The target is the type IV pilus assembly protein PilZ from Simiduia, or possibly one domain of it.

Target sequence: MKFEGLKLLPGSPLQLQFKHSPDIRERSVLVGYIKKNSVIVSTPTVNGGARAVKVGEQLNVRLFSNECNSAIAFSSQIIHVTVSPTPLLYLEYPTEIATGEVRKAVRVSTNLISTIKIDGKSLSATIVDLSTTGCRLDSQHALGELGSRFTLVTKMEAAGSPHIIQLNCEIKALISEDDGKNHYVYGLAFGDLKDEAKLILHAFVYFQLRQ

Starting minibinder sequence: DEITTYPLKETNITIEYSDSGKVTLISKDKTISFKLSEEDFKKLLEDLKGYSIKNKNGKEVPPQ

Every structure and every effect on binding described here is computed, and none is measured.

## Round 1: position 53

Q: What happens when binder loop residue Ile53 changes to Thr?

A: Predicted stability is essentially unchanged, and the starting design remains the incumbent. Ile53 rests against the target's Ala71 and Ala98, whereas Thr finds no lasting partner and the binder shifts. That hydrophobic contact appears dispensable.

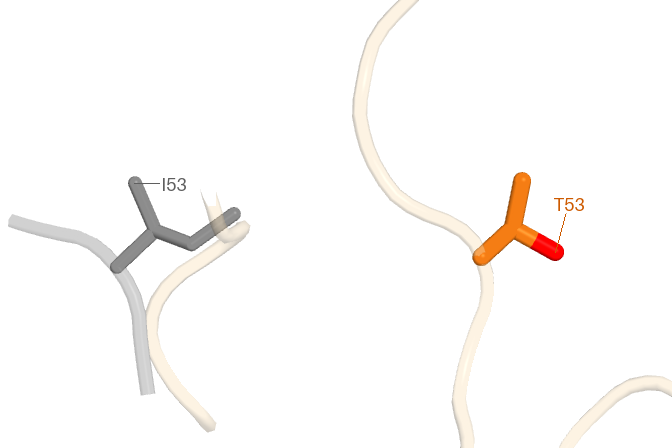
Ile53 to Thr, with no target residue close enough to draw; close-ups show old side chains in gray, new ones in orange and target residues in blue. Throughout, dashed lines are the polar contacts of just the one model drawn; the discussion ignores those that don't recur across predictions.

## Round 2: positions 25 and 54

Q: How does the binder fare with Leu25 to Val and Lys54 to Leu together?

A: The pair is predicted to destabilize the complex severely. Leu25, on the third strand, meets the target's Leu199 and Ala203, while loop residue Lys54 only grazes target Thr99. The variant cannot be placed reliably. Val may be too short to reach, but the two effects cannot be separated.

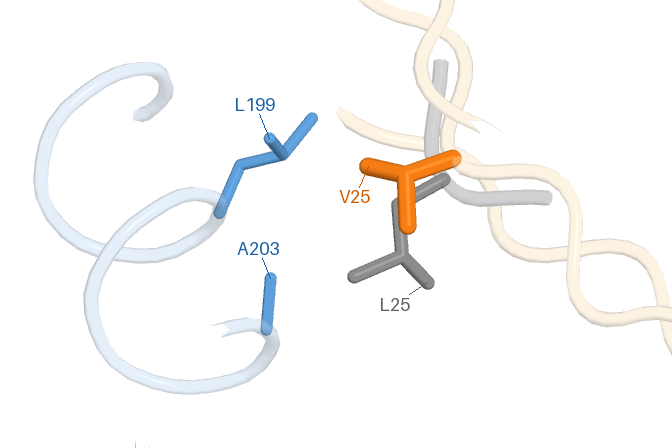
Leu25 to Val, overlaid on the earlier pose beside target Leu199 and Ala203.

## Round 3: position 56

Q: What does Lys56 to Gly do in the binder's tail?

A: It is predicted to destabilize the complex and is dropped. Neither residue keeps contact with the target, although the binder moves. Gly might loosen the loop, but the contacts offer no explanation.

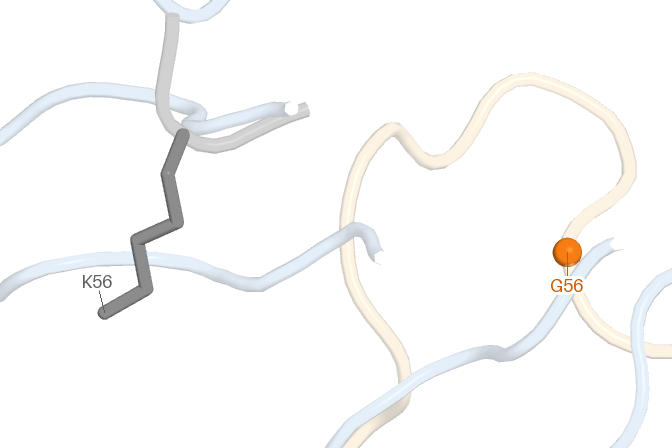
Lys56 to Gly, with no target residue near enough to show.

## Round 4: position 13

Q: What follows from Ile13 to Arg in a binder loop?

A: A large destabilization is predicted. Ile13 nestles against the target's Asp195, Lys198 and Leu199, and with Arg no dependable binding arrangement emerges. Although Asp195 offers an opposite charge, a long cation probably suits Leu199 and Lys198 poorly.

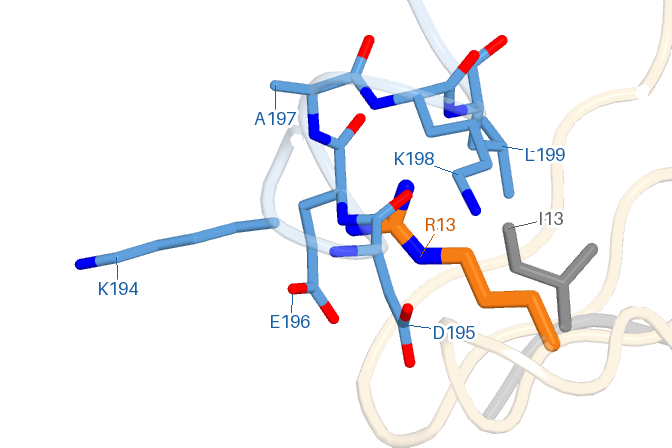
Ile13 to Arg, overlaid on the earlier pose beside target Lys194 through Leu199.

## Round 5: position 54

Q: What is the effect of Lys54 to Ser?

A: The substitution is predicted to destabilize the complex. Ser gives up a faint contact with target Thr99, the binder repositions, and its Leu44 loses a backbone hydrogen bond to target Tyr206. The cost may come from that wider rearrangement.

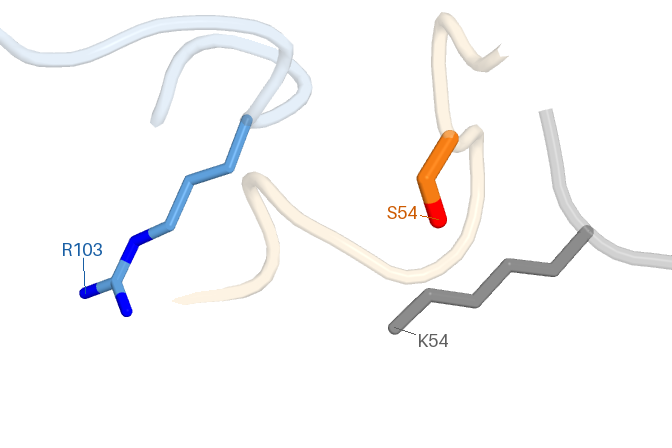
Lys54 to Ser, shown with target Arg103.

## Round 6: position 64

Q: How does Gln64 to Val, at the binder's C-terminus, turn out?

A: The complex is predicted to be less stable. Gln64 has no regular partner on the target, yet the Val variant's placement is uncertain. The contacts do not say why.

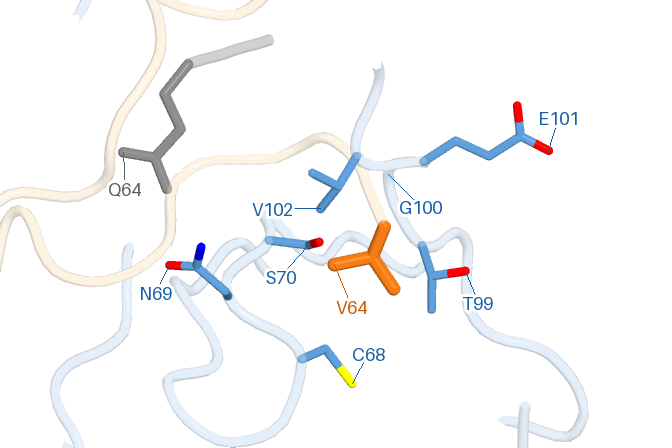
Gln64 to Val, overlaid on the earlier pose near target Cys68 to Ser70 and Thr99 to Val102.

## Round 7: position 48

Q: What comes of Leu48 to Phe, just past the binder's helix?

A: Phe is predicted to stabilize the complex, and this variant becomes the incumbent. Leu48 touches the target's Lys198 and His202, while Phe concentrates on His202. Binder Leu25 and Asp47 also reach that histidine now, though Leu44 leaves it. An aromatic ring plausibly makes a better partner for the flat imidazole.

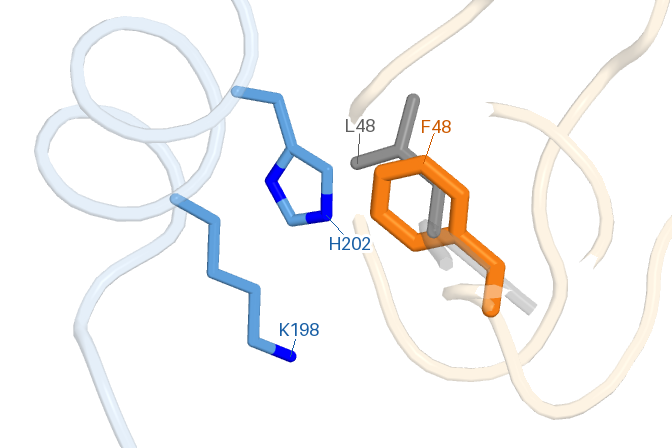
Leu48 to Phe, with target Lys198 and His202.

## Round 8: positions 27 and 29

Q: What do Ser27 to Leu and Asp29 to Lys do together?

A: They are predicted to stabilize the complex, and both join Phe48 in the incumbent. On the third strand, Ser27 only brushes target Leu199, whereas Leu lies against Asp195, Glu196 and Leu199. Loop residue Asp29 sits near the like charge of target Glu196, and Lys removes that pairing without forming a lasting contact.

Binder Asn12 also gains a hydrogen bond to Asp195, while Ile13 loses Asp195 and Lys30 loses target His163. Fuller hydrophobic coverage and relief of repulsion are both plausible, but neither substitution can be credited alone.

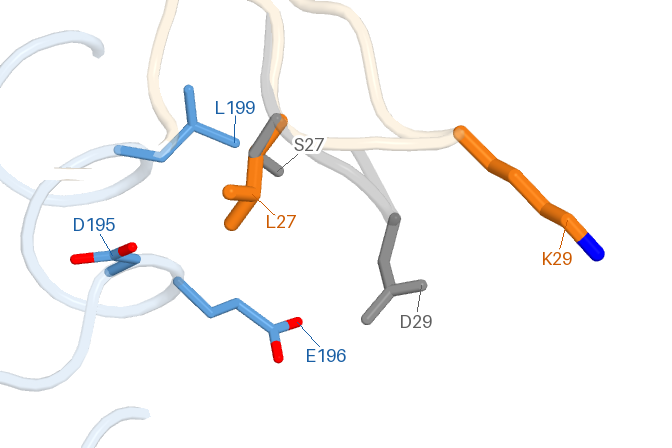
Ser27 to Leu and Asp29 to Lys, with target Asp195, Glu196 and Leu199.

## Round 9: position 53

Q: How does Ile53 to Val compare with the incumbent?

A: It is predicted to destabilize the complex strongly. Ile53 no longer holds the target in the incumbent, and neither does Val. Elsewhere, binder Asn12 loses a hydrogen bond to target Asp195, Ile13 leaves Lys198, and Leu25 leaves His202. Since Thr is tolerated here in the starting design, no simple side-chain rule explains this.

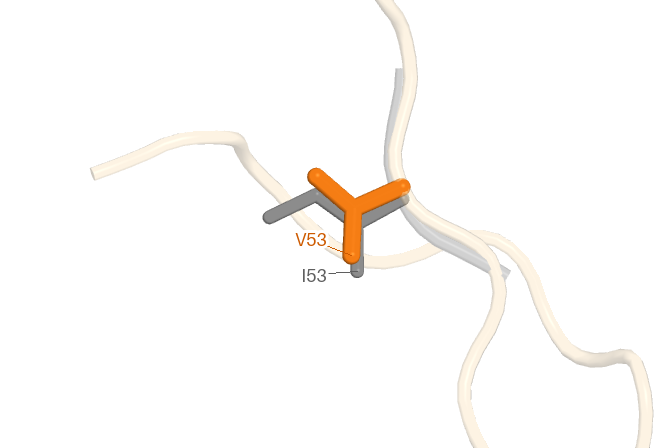
Ile53 to Val, with no target residue within drawing range.

## Round 10: positions 43 and 46

Q: What happens with Lys43 to Glu and Glu46 to Ala in the binder's helix?

A: Together they are predicted to destabilize the complex greatly. Lys43 lies along the target's Val106 and Tyr206, with a backbone hydrogen bond to the latter, and Glu43 touches Arg103 instead. Ala46 gives up Glu46's salt bridge and backbone hydrogen bond to Arg103. The binder shifts, and its Asn12 stops bonding to target Asp195. The relocated acid apparently cannot make up for these losses, though either substitution could be responsible.

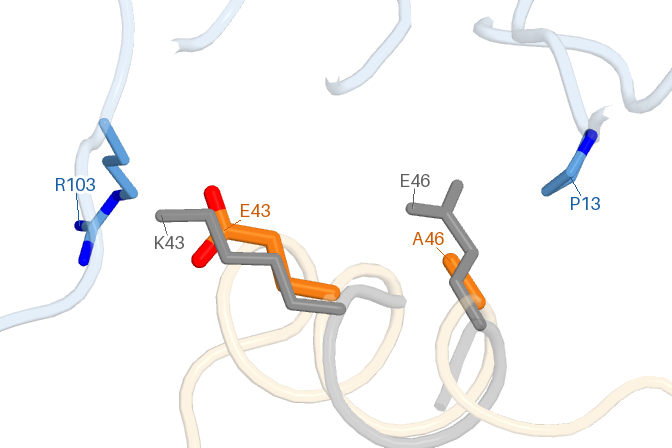
Lys43 to Glu and Glu46 to Ala, with target Pro13 and Arg103.

## Round 11: position 11

Q: What does Thr11 to Ser do in the binder's early loop?

A: The prediction is a sharply destabilized complex. Thr11 skims the target's Asp195 and Lys198, and Ser hydrogen bonds to Asp195. The binder moves, bringing its Leu8 and Ile13 against Asp195, but Asn12 loses its hydrogen bonds there and Ile13 leaves Lys198. Thr's methyl group may help hold the loop in a more favorable position.

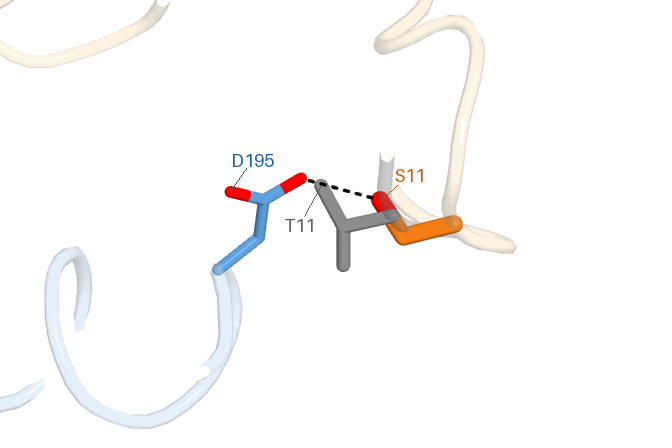
Thr11 to Ser, with target Asp195.

## Round 12: positions 29 and 46

Q: What results from Lys29 to Asp combined with Glu46 to Lys?

A: A steep loss of stability is predicted, with no trustworthy placement of the binder. Asp29 restores the acid that earlier lay near target Glu196, and Lys46 replaces the salt-bridge partner of target Arg103 with a positive charge. Either could cause repulsion, and their shares are unknown.

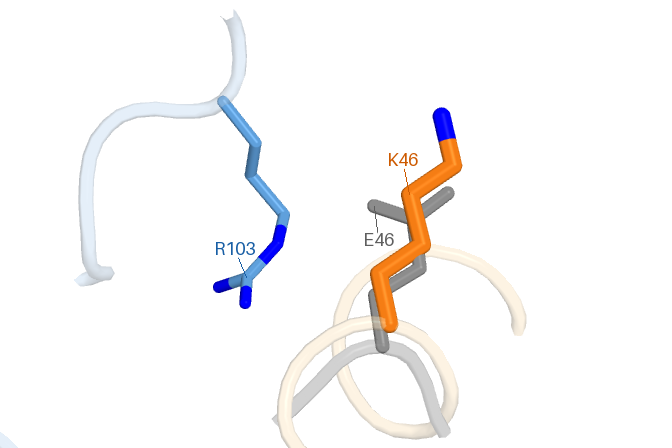
Glu46 to Lys, overlaid on the earlier pose beside target Arg103.

## Round 13: position 43

Q: How does the binder respond to Lys43 to Tyr?

A: Tyr is predicted to destabilize the complex substantially. It keeps Lys43's contacts with the target's Val106 and Tyr206 and adds Arg103. However, the binder shifts: Asn12 loses a hydrogen bond to target Asp195, Leu25 leaves His202, and Leu27 leaves Leu199. The local gain seems to cost fit elsewhere.

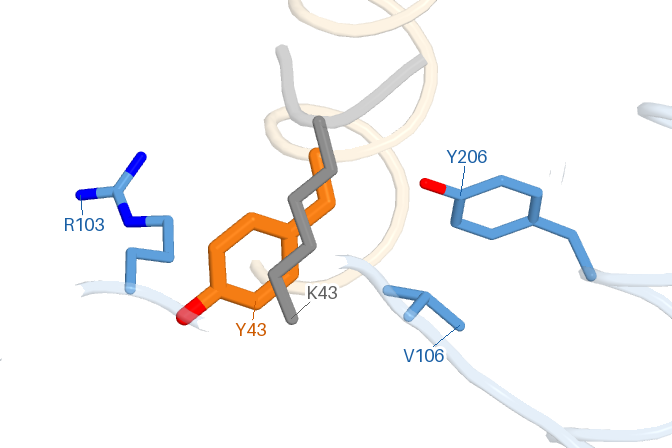
Lys43 to Tyr, with target Arg103, Val106 and Tyr206.

## Round 14: position 25

Q: What is the outcome of Leu25 to Ile?

A: This is predicted to be strongly destabilizing. Leu25 fits against the target's Leu199, His202 and Ala203, but the Ile variant has no convincing bound position. Like Val in round 2, Ile branches close to the backbone, which suggests that shape matters here as well as hydrophobicity.

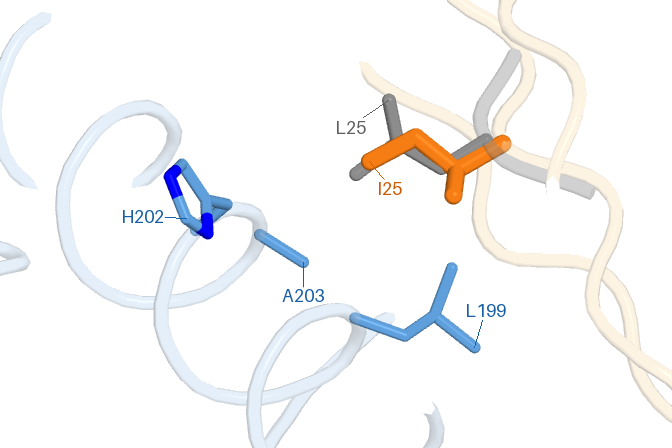
Leu25 to Ile, overlaid on the earlier pose beside target Leu199, His202 and Ala203.

## Round 15: positions 11 and 53

Q: What happens when Thr11 to Ser and Ile53 to Val are combined?

A: The combination is predicted to destabilize the complex heavily, as each does separately. Ser11 touches and hydrogen bonds to target Asp195, while position 53 stays out of contact. As in round 11, the binder slides, its Asn12 releases Asp195 and its Ile13 leaves target Lys198.

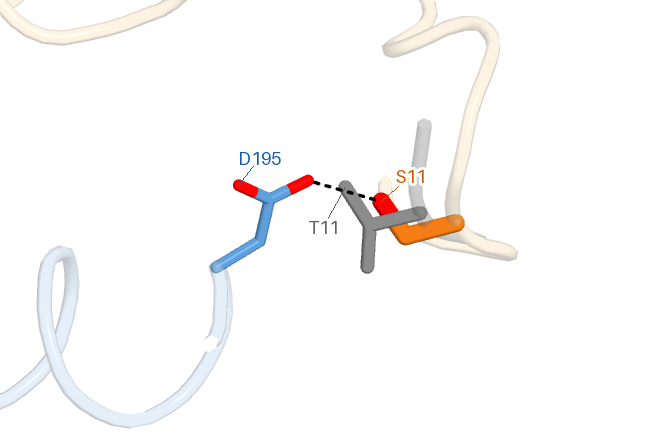
Thr11 to Ser in the double variant, with target Asp195.

## Round 16: position 55

Q: What does Asn55 to Asp do in the binder's tail?

A: Asp is predicted to stabilize the complex and is carried into the incumbent. Neither residue engages the target consistently, and binder Leu44 even loses its backbone hydrogen bond to target Tyr206. The acid might settle the lysine-rich tail, but the contacts leave the gain unexplained.

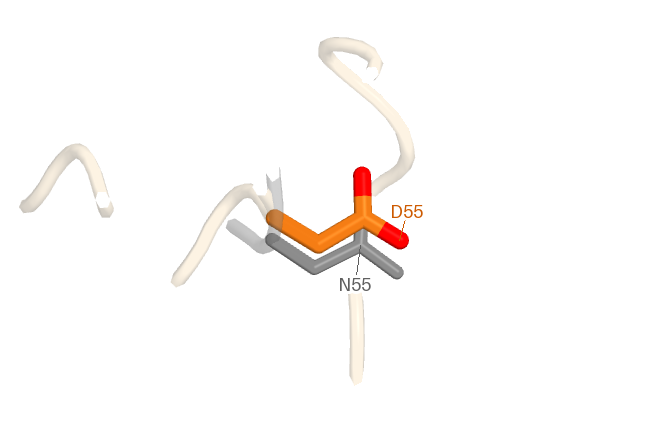
Asn55 to Asp, with no target residue close enough to appear.

## Round 17: position 37

Q: How does Ser37 to Phe, just before the binder's helix, fare?

A: It is predicted to destabilize the complex. Ser37 lightly touches target Gln211, whereas Phe leans on Arg210, and binder Leu44 regains its backbone hydrogen bond to target Tyr206. These added contacts do not account for the result, though a large hydrophobic ring may be poorly suited to this polar edge.

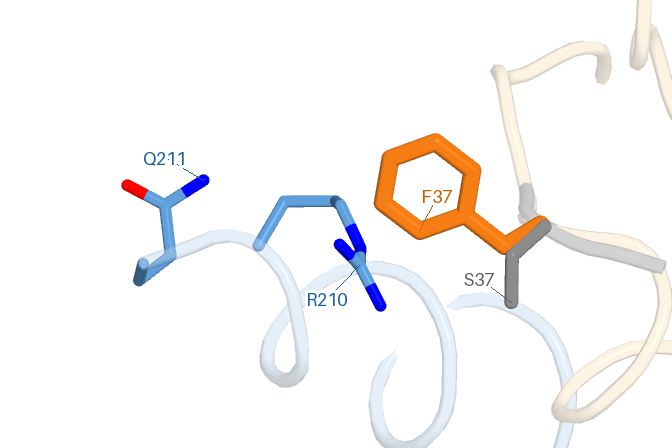
Ser37 to Phe, with target Arg210 and Gln211.

## Round 18: position 27

Q: What follows from Leu27 to Lys?

A: A major destabilization is predicted, and the binder's position becomes uncertain. Leu27 covers the target's Asp195, Glu196 and Leu199. The two acids might seem to invite Lys, but placing a charge against Leu199 probably costs more than it gains.

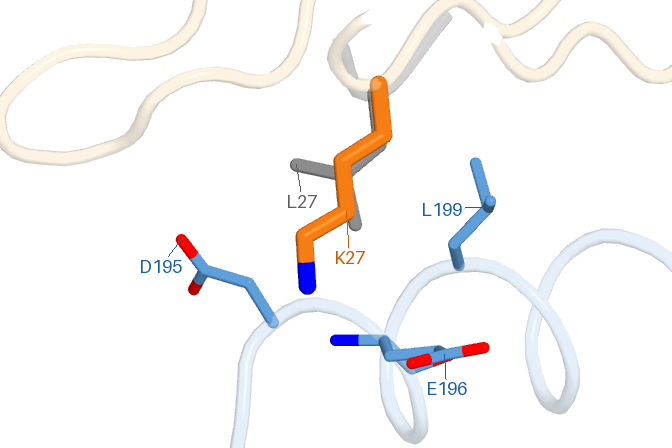
Leu27 to Lys, overlaid on the earlier pose beside target Asp195, Glu196 and Leu199.

## The resulting design

The best design is the incumbent from round 16, carrying Ser27 to Leu, Asp29 to Lys, Leu48 to Phe and Asn55 to Asp. It is predicted to form a far more stable complex than the starting design, with a confidently modelled interface.

Final sequence: DEITTYPLKETNITIEYSDSGKVTLILKKKTISFKLSEEDFKKLLEDFKGYSIKDKNGKEVPPQ

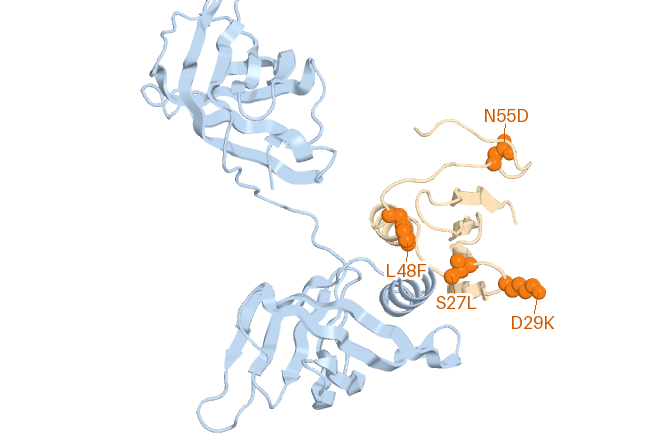
The whole final complex, with the target in pale blue, the binder in pale orange and side chains that differ from the start as orange spheres.

## What this target wants

The predictions favor hydrophobic coverage of the target's helix from Asp195 to Leu209. Binder Ile13, Leu27 and Ile32 surround target Leu199, and Leu25 meets Ala203. An aromatic ring at binder position 48 suits target His202. Binder Phe34, Leu36 and Leu44 gather around target Tyr206, although they are never varied here.

Polar contacts frame this core. Binder Asn12 bonds to target Asp195, Lys30 pairs with Glu196, Glu46 pairs with Arg103, and Asp47 bonds to Thr132 and Tyr206. The predictions also favor keeping the binder's Thr11 and Lys43 and, for unclear reasons, placing Asp at 55.

They disfavor positive charges at binder positions 13 and 27, beta-branched residues at 25 and Phe at 37. Paired substitutions also suggest avoiding an acid at 29 and keeping the one at 46. A new local contact is best judged by what happens across the rest of the modelled interface.